Mutating a nanobody against a Nocardioides winged helix-turn-helix protein

The target was a winged helix-turn-helix domain-containing protein from Nocardioides, or possibly one domain of it. The site spanned several helices and nearby loops, mixing tryptophans, methionines and leucines with charged side chains.

Target sequence: MPDEPRRLKDPRELRAIAHPLRMAILEQLTMHGPLTATELSERLGESPANCSWHLRKLAEHNFVEEAESTGGRRRPWQVSSIGMGWNQEDDADAETLMAGHALTRMWLERWVDRFLTAEQAVADKPEWRRAATLSQSATWLTADELAEMNAEMSAVMMRHLDRLEDPSKRPEGAQLCELVGWGAPVDPSIAGESR

Starting nanobody: QVQLVESGGGLVQAGGSLRLSCAASGSIFFVFLMGWYRQAPGKERELVAAINLIGGYAYYADSVKGRFTISRDNAKNTVYLQMNSLKPEDTAVYYCAALAPGPYSAYWGQGTQVTVSS

A model of the two together, with the target as the first chain:
């Protein structure tokens, strides 16, 4: 049955997924298929009651749904639909933009946490420690130039996309790696120049 | 599961145009990046164009810059590749792809053939 993709424009929907445990639940359901609240609790280190509560919150906004039971009478949950973008549209109001900023914050915090965890995990592995890096750069750009540089970073991130679903394309010794990046203008007051 | 369905391929004379569509359906976890890849016979699959679904900025490979345009129709949840000034070198199977960074999954369409005759 074909489902149409969903656009996230409603700030209530954005806030529903801008929560660390609800995002983790969505990730688990997407990666591993239908799971019960008990199975999610085991994978995430949370109580089954807490997972059930958050599943119901996600269901209120149609992000998850109960799936067909395979016996045992407990119904697992699955992802139902998720929008392809949010609050970057020209017609987004201020409430929608603020809810989108909360989602951005949640993702940045998750990515920072994963990077810091990876640093500890590779502390005694010199080749991985040298490969895992943190960097920053700054320069003067127009908005169009910034957009072009962000697009080039996106192309780098997509370079080996076919390795995610095709293990035969993974070289020996490959590990799953996460690449994160962004470019944004600096607050003019911090830059020390005013126009 | 996420399904990407491409359409719009076909046979066209050099200098002509085609518009490819990629319609997404199914359960889609947050997707930041979508792109078009192509694979010519005997060659590796290459990224042709990509679009960031949050900020809307687009990347193009040097070989197609100025001739191809990637875009998104928010009302139809469809990504397009407008291919103008086509050359025989553009002959390939074109694939739409989406990266879902949370679940570390990539989703691919089945591909659509584009053939440019000289």
């Amino acid at each position: 049955m074909p489902d149409e993709p969903r656009r996230l424009k409603d700030p209530r929907e954005l806030r529903a997924i801008a929560h660390p445990l609800r995002m983790a639940i969505l990730e688990q359901l997407t990666m591993h298929g239908p799971l019960t609240a008990t199975e999610l609790s085991e994978r995430l280190g949370e109580s089954p009651a807490n997972c059930s509560w958050h599943l119901r919150k996600l269901a209120e906004h149609n992000f998850v749904e109960e799936a067909e039971s395979t016996g045992g009478r407990r119904r697992p949950w699955q992802v139902s639909s998720i929008g392809m973008g949010w609050n970057q549209e020209d017609d987004a109001d201020a409430e929608t933009l603020m809810a989108g900023h909360a989602l951005t914050r949640m993702w940045l915090e998750r990515w920072v946490d994963r990077f810091l965890t990876a640093e500890q995990a590779v502390a005694d592995k010199p080749e991985w420690r040298r490969a895992a890096t943190l960097s920053q750069s700054a320069t003067w750009l127009t908005a169009d130039e910034l957009a072009e540089m962000n697009a080039e970073m996106s192309a780098v991130m997509m370079r080996h996309l076919d390795r995610l679903e095709d293990p035969s394309k993974r070289p020996e010794g490959a590990q799953l790696c996460e690449l994160v990046g962004w470019g944004a203008p600096v607050d003019p007051s911090i830059a020390g120049e005013s126009r | 599961q996420v399904q990407l369905v491409e359409s719009g391929g076909g046979l066209v004379q050099a200098g002509g145009s085609l518009r490819l569509s990629c319609a997404a359906s199914g359960s889609i976890f947050f997707v930041f990046l979508m792109g078009w890849y192509r694979q010519a016979p005997g060659k590796e699959r290459e990224l042709v164009a990509a679009i960031n679904l949050i900020g809307g900025y687009a990347y193009y490979a040097d070989s197609v810059k100025g001739r191809f345009t990637i875009s998104r129709d928010n009302a139809k949840n469809t990504v397009y590749l407008q291919m103008n000034s086509l050359k025989p070198e553009d002959t390939a199977v074109y694939y739409c792809a989406a990266l879902a960074p949370g679940p570390y999954s990539a989703y691919w369409g089945q591909g659509t053939q584009v053939t440019v005759s000289s």

All structures and binding outcomes here were predictions, with no experiments behind them. Positions are numbered sequentially along each chain, without an antibody numbering scheme. Each trial mutated the reference, meaning the best design so far, and its mutations were kept only if predicted binding improved.

1. The mutations were G to K at position 26, M to Y at position 34 and Y to R at position 59. In CDR1, G26 had no steady partner and M34 touched target M84, while Y59 in CDR2 lay against target A151 and A155. Predicted binding was far weaker. The variant could not be placed reliably on the target, leaving no contacts to show which mutation was responsible.

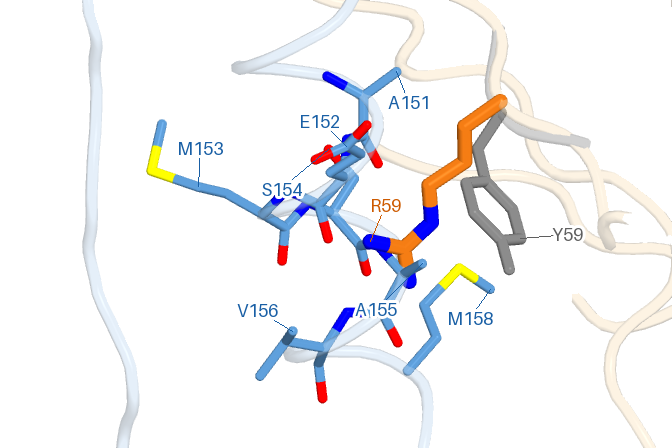
Y to R at position 59, overlaid on the reference pose near target A151 and A155, with the old side chain gray, the new one orange and target residues blue. These views use one predicted model apiece and draw its polar contacts as dashes; the description keeps to bonds found in a majority of the models.

2. This trial combined F to V at position 29, Y to S at position 57 and P to F at position 103. F29 (CDR1) had contacted target M23, L26, E27, T30 and I82, Y57 (CDR2) target N150 and A151, and P103 (CDR3) target M31. Predicted affinity was essentially unchanged. V29 and S57 only grazed the target, whereas F103 reached target L26, E27 and T30, so gains and losses may have cancelled.

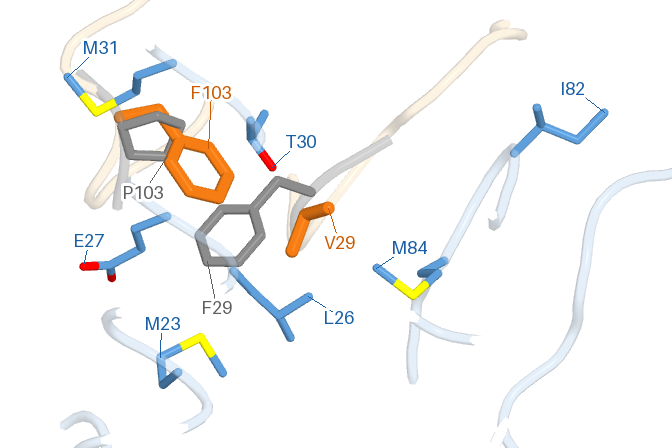
F to V at position 29 and P to F at position 103, near target L26, E27 and T30.

3. Next came F to D at position 32, Y to N at position 57 and P to L at position 103. F32 in CDR1 had nestled against target W86, W107 and W111, Y57 against target N150 and A151, and P103 against target M31. Predicted affinity decreased. The pose shifted, with N57 meeting target A147, L103 meeting target E27 and D32 finding no steady partner. A carboxylate probably suited the tryptophan cluster poorly, though it was not tested alone.

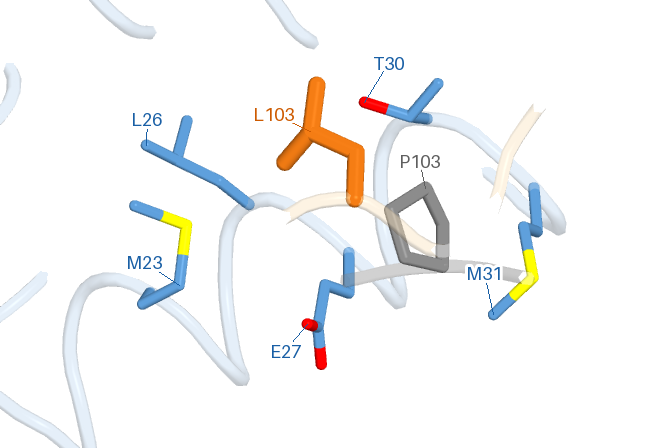
P to L at position 103, near target E27 and M31.

4. The sole mutation was S to K at position 105, where the CDR3 serine had brushed target L164. Predicted binding was stronger, and this became the reference. K105 made only glancing contact with target L164 and E165. Attraction to the glutamate may have helped, but such light contacts explained little.

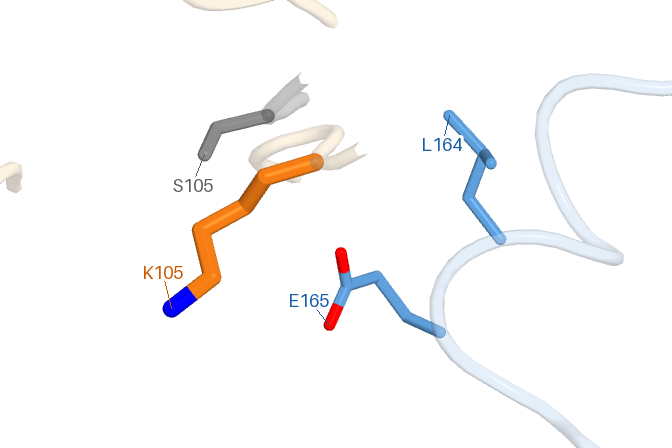
S to K at position 105, near target L164 and E165.

5. F to L at position 30 was paired with L to V at position 53. F30 in CDR1 had rested against target I17, M23, L26 and W107, and L53 in CDR2 had skimmed target M84. The pair weakened predicted binding. L30 moved to target G85 and W86, while V53 had no steady contact. Vacating the ring's hydrophobic patch was a plausible cost, although either mutation could have contributed.

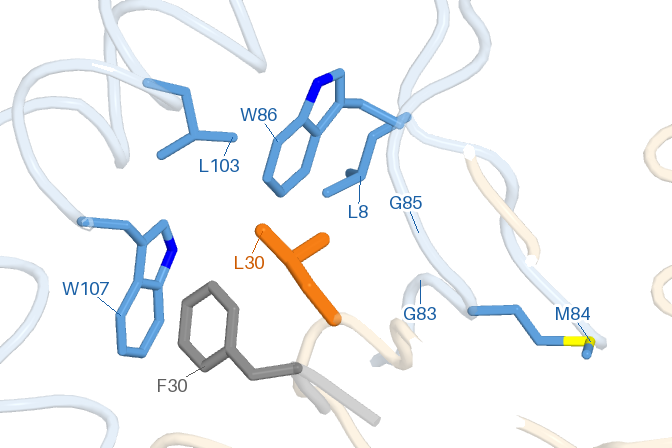
F to L at position 30, near target G85, W86 and W107.

6. CDR1 received I to T at position 28, F to L at position 30 and F to D at position 32. I28 had grazed target I82, G83 and M84, F30 had occupied the patch around target M23, and F32 had met the tryptophans. Predicted affinity decreased sharply. T28 formed a backbone hydrogen bond with target I82, L30 lay against target L8, G83, G85 and W86, and D32 again lacked a partner. Losing both aromatic rings likely outweighed the new bond.

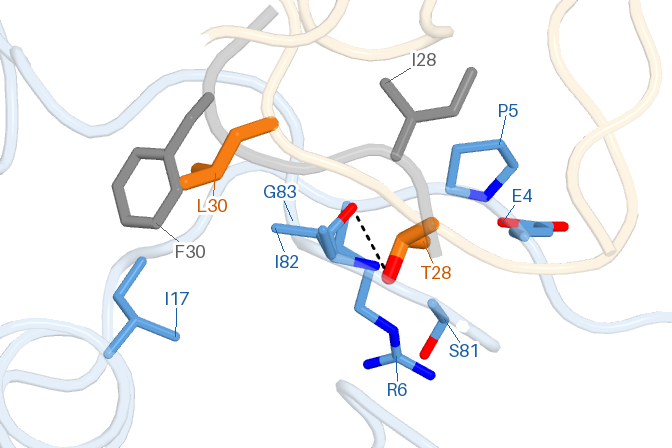
F to L at position 30 and I to T at position 28, with the old binder overlaid on the new pose near target I17, I82 and G83.

7. Here I to T at position 28 accompanied P to F at position 101 and P to F at position 103. I28 had lightly touched target I82, G83 and M84, and neither CDR3 proline had a steady contact in this reference. Predicted affinity increased, and all three mutations were carried forward. T28 remained peripheral, but F101 met target W86, W107 and W111, and F103 spread across target M23, L26, E27, T30, W107 and R110. The added rings probably buried more nonpolar surface, though the trial did not separate their effects.

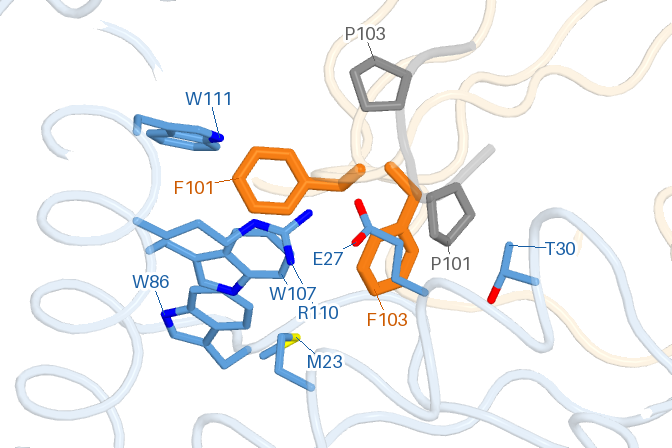
P to F at positions 101 and 103, near target M23, W86, W107 and W111.

8. The mutations were F to W at position 101 and G to W at position 102. F101 had sat among the target tryptophans, and the G102 backbone had hydrogen-bonded to target R110. Predicted binding was much weaker. W101 contacted target W86 and W111, W102 contacted target W107 and W111, and binder F103 lost target M23. Adjacent indoles may have crowded the loop, or its shape may have needed glycine.

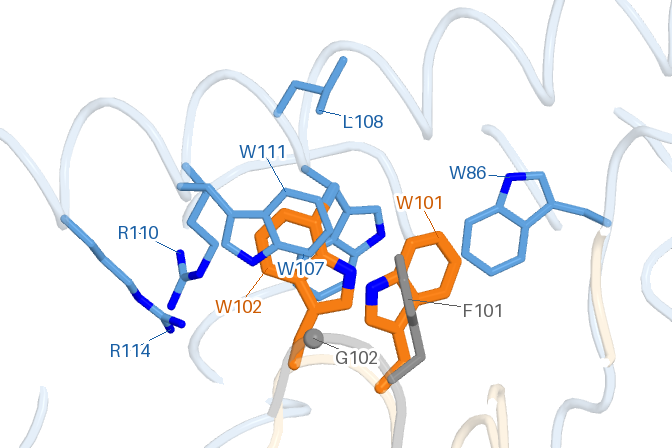
F to W at position 101 and G to W at position 102, near target W86, W107 and W111.

9. CDR3 received Y to R at position 104, A to K at position 106 and Y to T at position 107. Y104 had contacted target M31, L176 and E178 and hydrogen-bonded to target R114 and E178. A106 had touched target L161, with a backbone hydrogen bond to target E165, and Y107 had brushed target T30. A large decrease in predicted affinity followed. No dependable binding orientation emerged, so poor tolerance of charge beside nonpolar residues was only a guess.

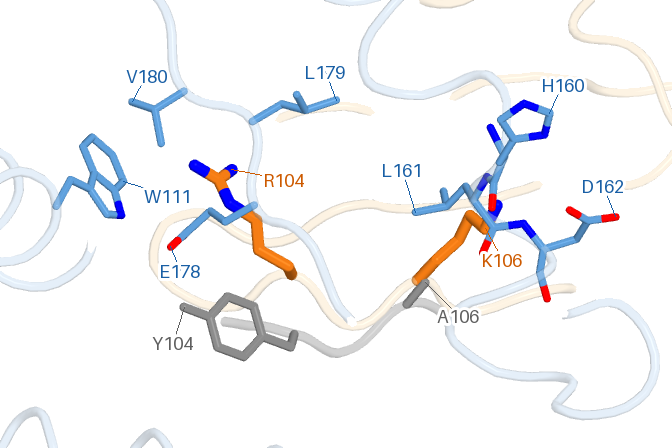
Y to R at position 104 and A to K at position 106, overlaid on the reference pose near target L161 and E178.

10. F to M at position 32 replaced a ring that by now lay along target M84, G85 and W86. Predicted binding stayed about level, so the reference stood. M32 kept target W86, and binder L53 gained contact with target M84. With binder F101 covering the tryptophans, a flexible hydrophobic side chain apparently sufficed here.

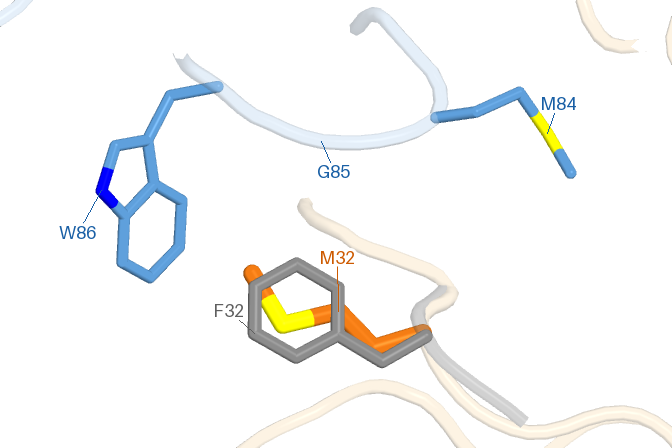
F to M at position 32, near target M84, G85 and W86.

11. This trial combined L to F at position 33, A to E at position 100 and A to M at position 106. L33 in CDR1 had contacted target S154 and M158, A100 in CDR3 had grazed target T30, and A106 had met target L161 and E165. Predicted binding weakened greatly. F33 kept only target M158, E100 still grazed target T30, and M106 lay against target L161 and E165. Binder Y37 lost target L161 and binder Y104 lost target M31, suggesting that the extra bulk disturbed the fit.

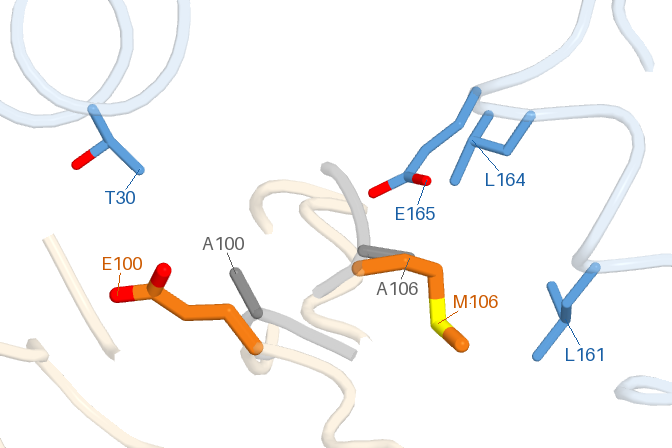
A to M at position 106 and A to E at position 100, near target T30, L161 and E165.

12. Next were V to I at position 31, Y to P at position 104 and K to R at position 105. V31 in CDR1 had skimmed target G83 and M84, and Y104 had engaged target M31, R114, L176 and E178. K105 had by now gained target T30 and a salt bridge to target E165. Predicted affinity decreased. I31 met target I82 and G83, and R105 kept the bridge, but P104 retained only target M31. Losing the ring at 104 seemed the likeliest cause.

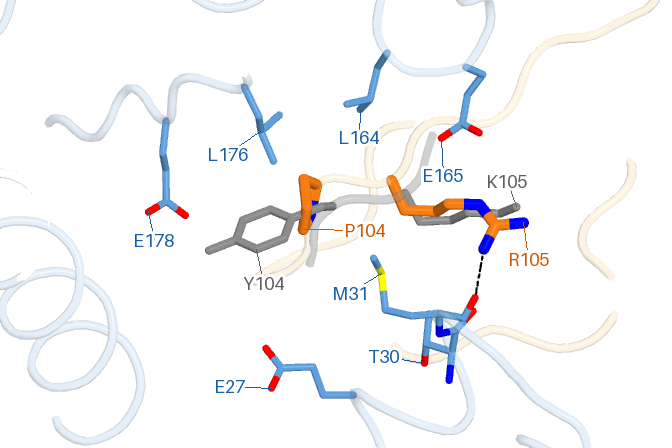
Y to P at position 104 and K to R at position 105, near target M31, E165 and E178.

13. G to R at position 26 came with A to Y at position 100. The old residues had only brushed target D3 and T30, respectively. Predicted binding was weaker. R26 settled against target S81 and Y100 against target T30, but binder S27 lost its hydrogen bond to the target S80 backbone. The larger side chains may have displaced their neighbors.

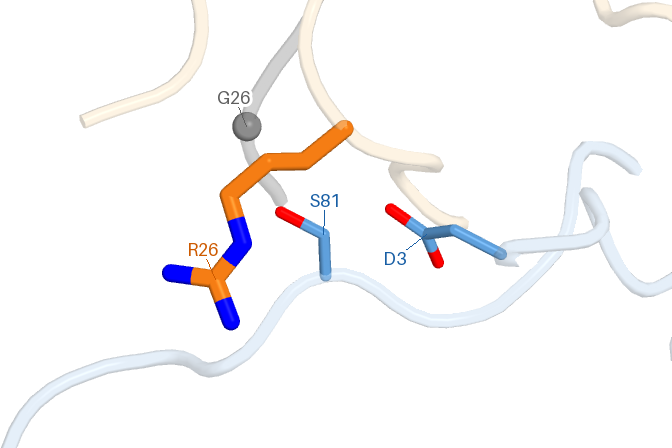
G to R at position 26, near target D3 and S81.

14. Y to I at position 59 replaced a ring lying across target A151, E152 and A155. The result was a decrease in predicted affinity. I59 reached only target A151, suggesting that a compact, branched side chain covered this helix face less well than a flat ring.

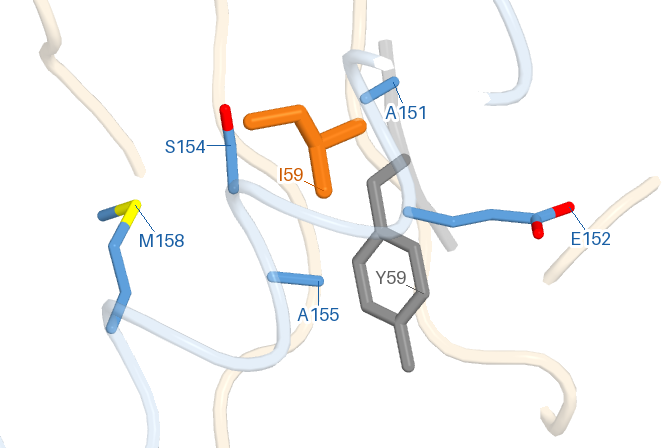
Y to I at position 59, near target A151, E152 and A155.

15. The mutations were V to Y at position 31, G to S at position 55 and A to M at position 106. V31 had grazed target G83 and M84, G55 in CDR2 had no steady partner, and A106 had met target L161 and E165. Predicted affinity decreased steeply. The complex was too uncertain to interpret, although the recurrence of M106 from trial 11 cast suspicion on bulk there.

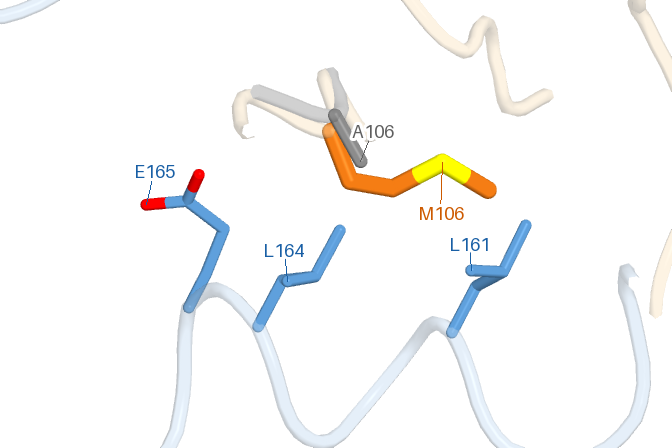
A to M at position 106, near target L161, L164 and E165.

16. L to Y at position 53 changed a residue in faint contact with target M84. Predicted affinity hardly moved, and leucine stayed. Y53 contacted target M84, G85 and Q88, so broader coverage of this loop apparently added little.

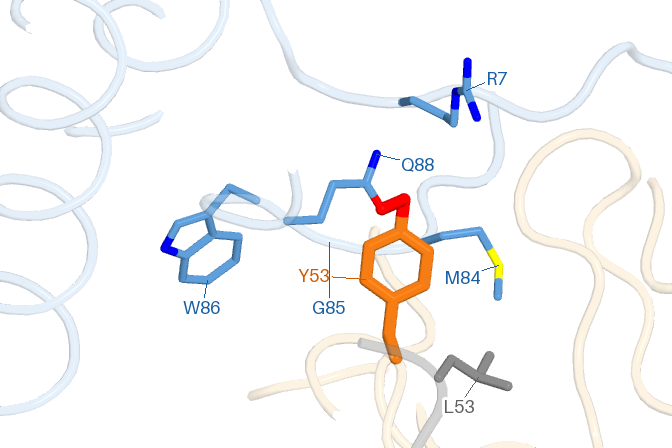
L to Y at position 53, near target M84, G85 and Q88.

17. I to N at position 54 was paired with Y to F at position 104. I54 in CDR2 had brushed target G85 and N87, while Y104 had contacted target M31 and L176 and hydrogen-bonded to target R114 and E178. Predicted binding was stronger, and both mutations entered the reference. N54 lay against target G85 and hydrogen-bonded to the target W86 backbone. F104 kept the tyrosine's partners without its hydrogen bonds. The hydroxyl thus appeared dispensable, but either mutation could have supplied the gain.

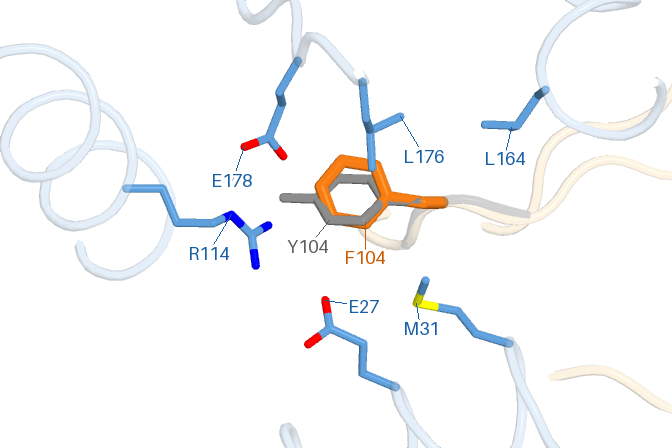
Y to F at position 104, near target M31, R114, L176 and E178.

18. F to I at position 103 replaced a ring touching target M23, L26, E27, T30 and W107. Predicted binding was far weaker. I103 kept only target E27 and T30, and binder V31 and Y57 lost hydrogen bonds elsewhere. Like leucine in trial 3, isoleucine seemed to lack the reach to span this patch.

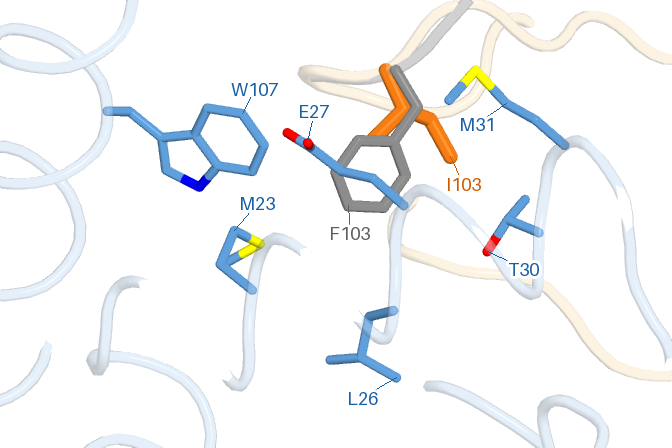
F to I at position 103, near target M23, L26, E27, T30 and W107.

The best design came from trial 17, with a confidently modelled interface and far stronger predicted binding than the start. It carried I to T at position 28, I to N at position 54, P to F at positions 101 and 103, Y to F at position 104 and S to K at position 105.

Final nanobody: QVQLVESGGGLVQAGGSLRLSCAASGSTFFVFLMGWYRQAPGKERELVAAINLNGGYAYYADSVKGRFTISRDNAKNTVYLQMNSLKPEDTAVYYCAALAFGFFKAYWGQGTQVTVSS

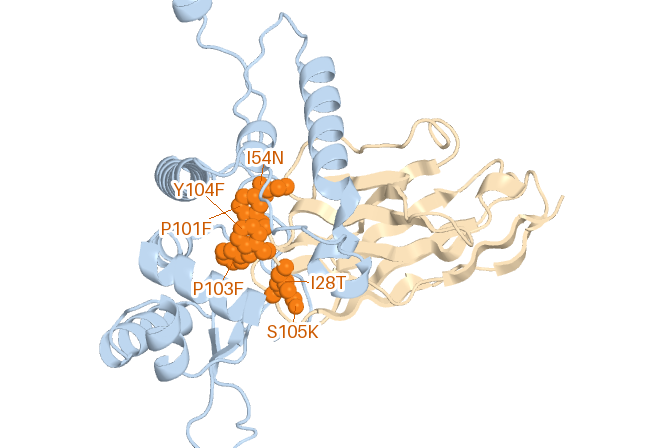
The final complex, with the target pale blue, the binder pale orange and mutated side chains as orange spheres.

Above all, the predictions favored an aromatic CDR3: F101 against target W86, W107 and W111, F103 across the target helix from M23 to T30, and F104 beside target M31, R114, L176 and E178. Of these, only F103 was tested alone. Lysine at binder position 105, near target E165, also helped on its own.

Elsewhere, the favored binder had Y59 on the target helix around A151, aromatic F29 and F30, a hydrophobic residue at 32 and a hydrogen-bonding asparagine at 54. Its CDR1 backbone bonded to the target loop from S81 to G85, and framework Y37 and W108 covered target L161.

The predictions disfavored replacing the rings at binder positions 59 and 103 with isoleucine. Less certainly, since these mutations came in groups, they argued against aspartate at 32, losing the rings at 30 or 104, and adding bulk at 26, 100, 102 or 106.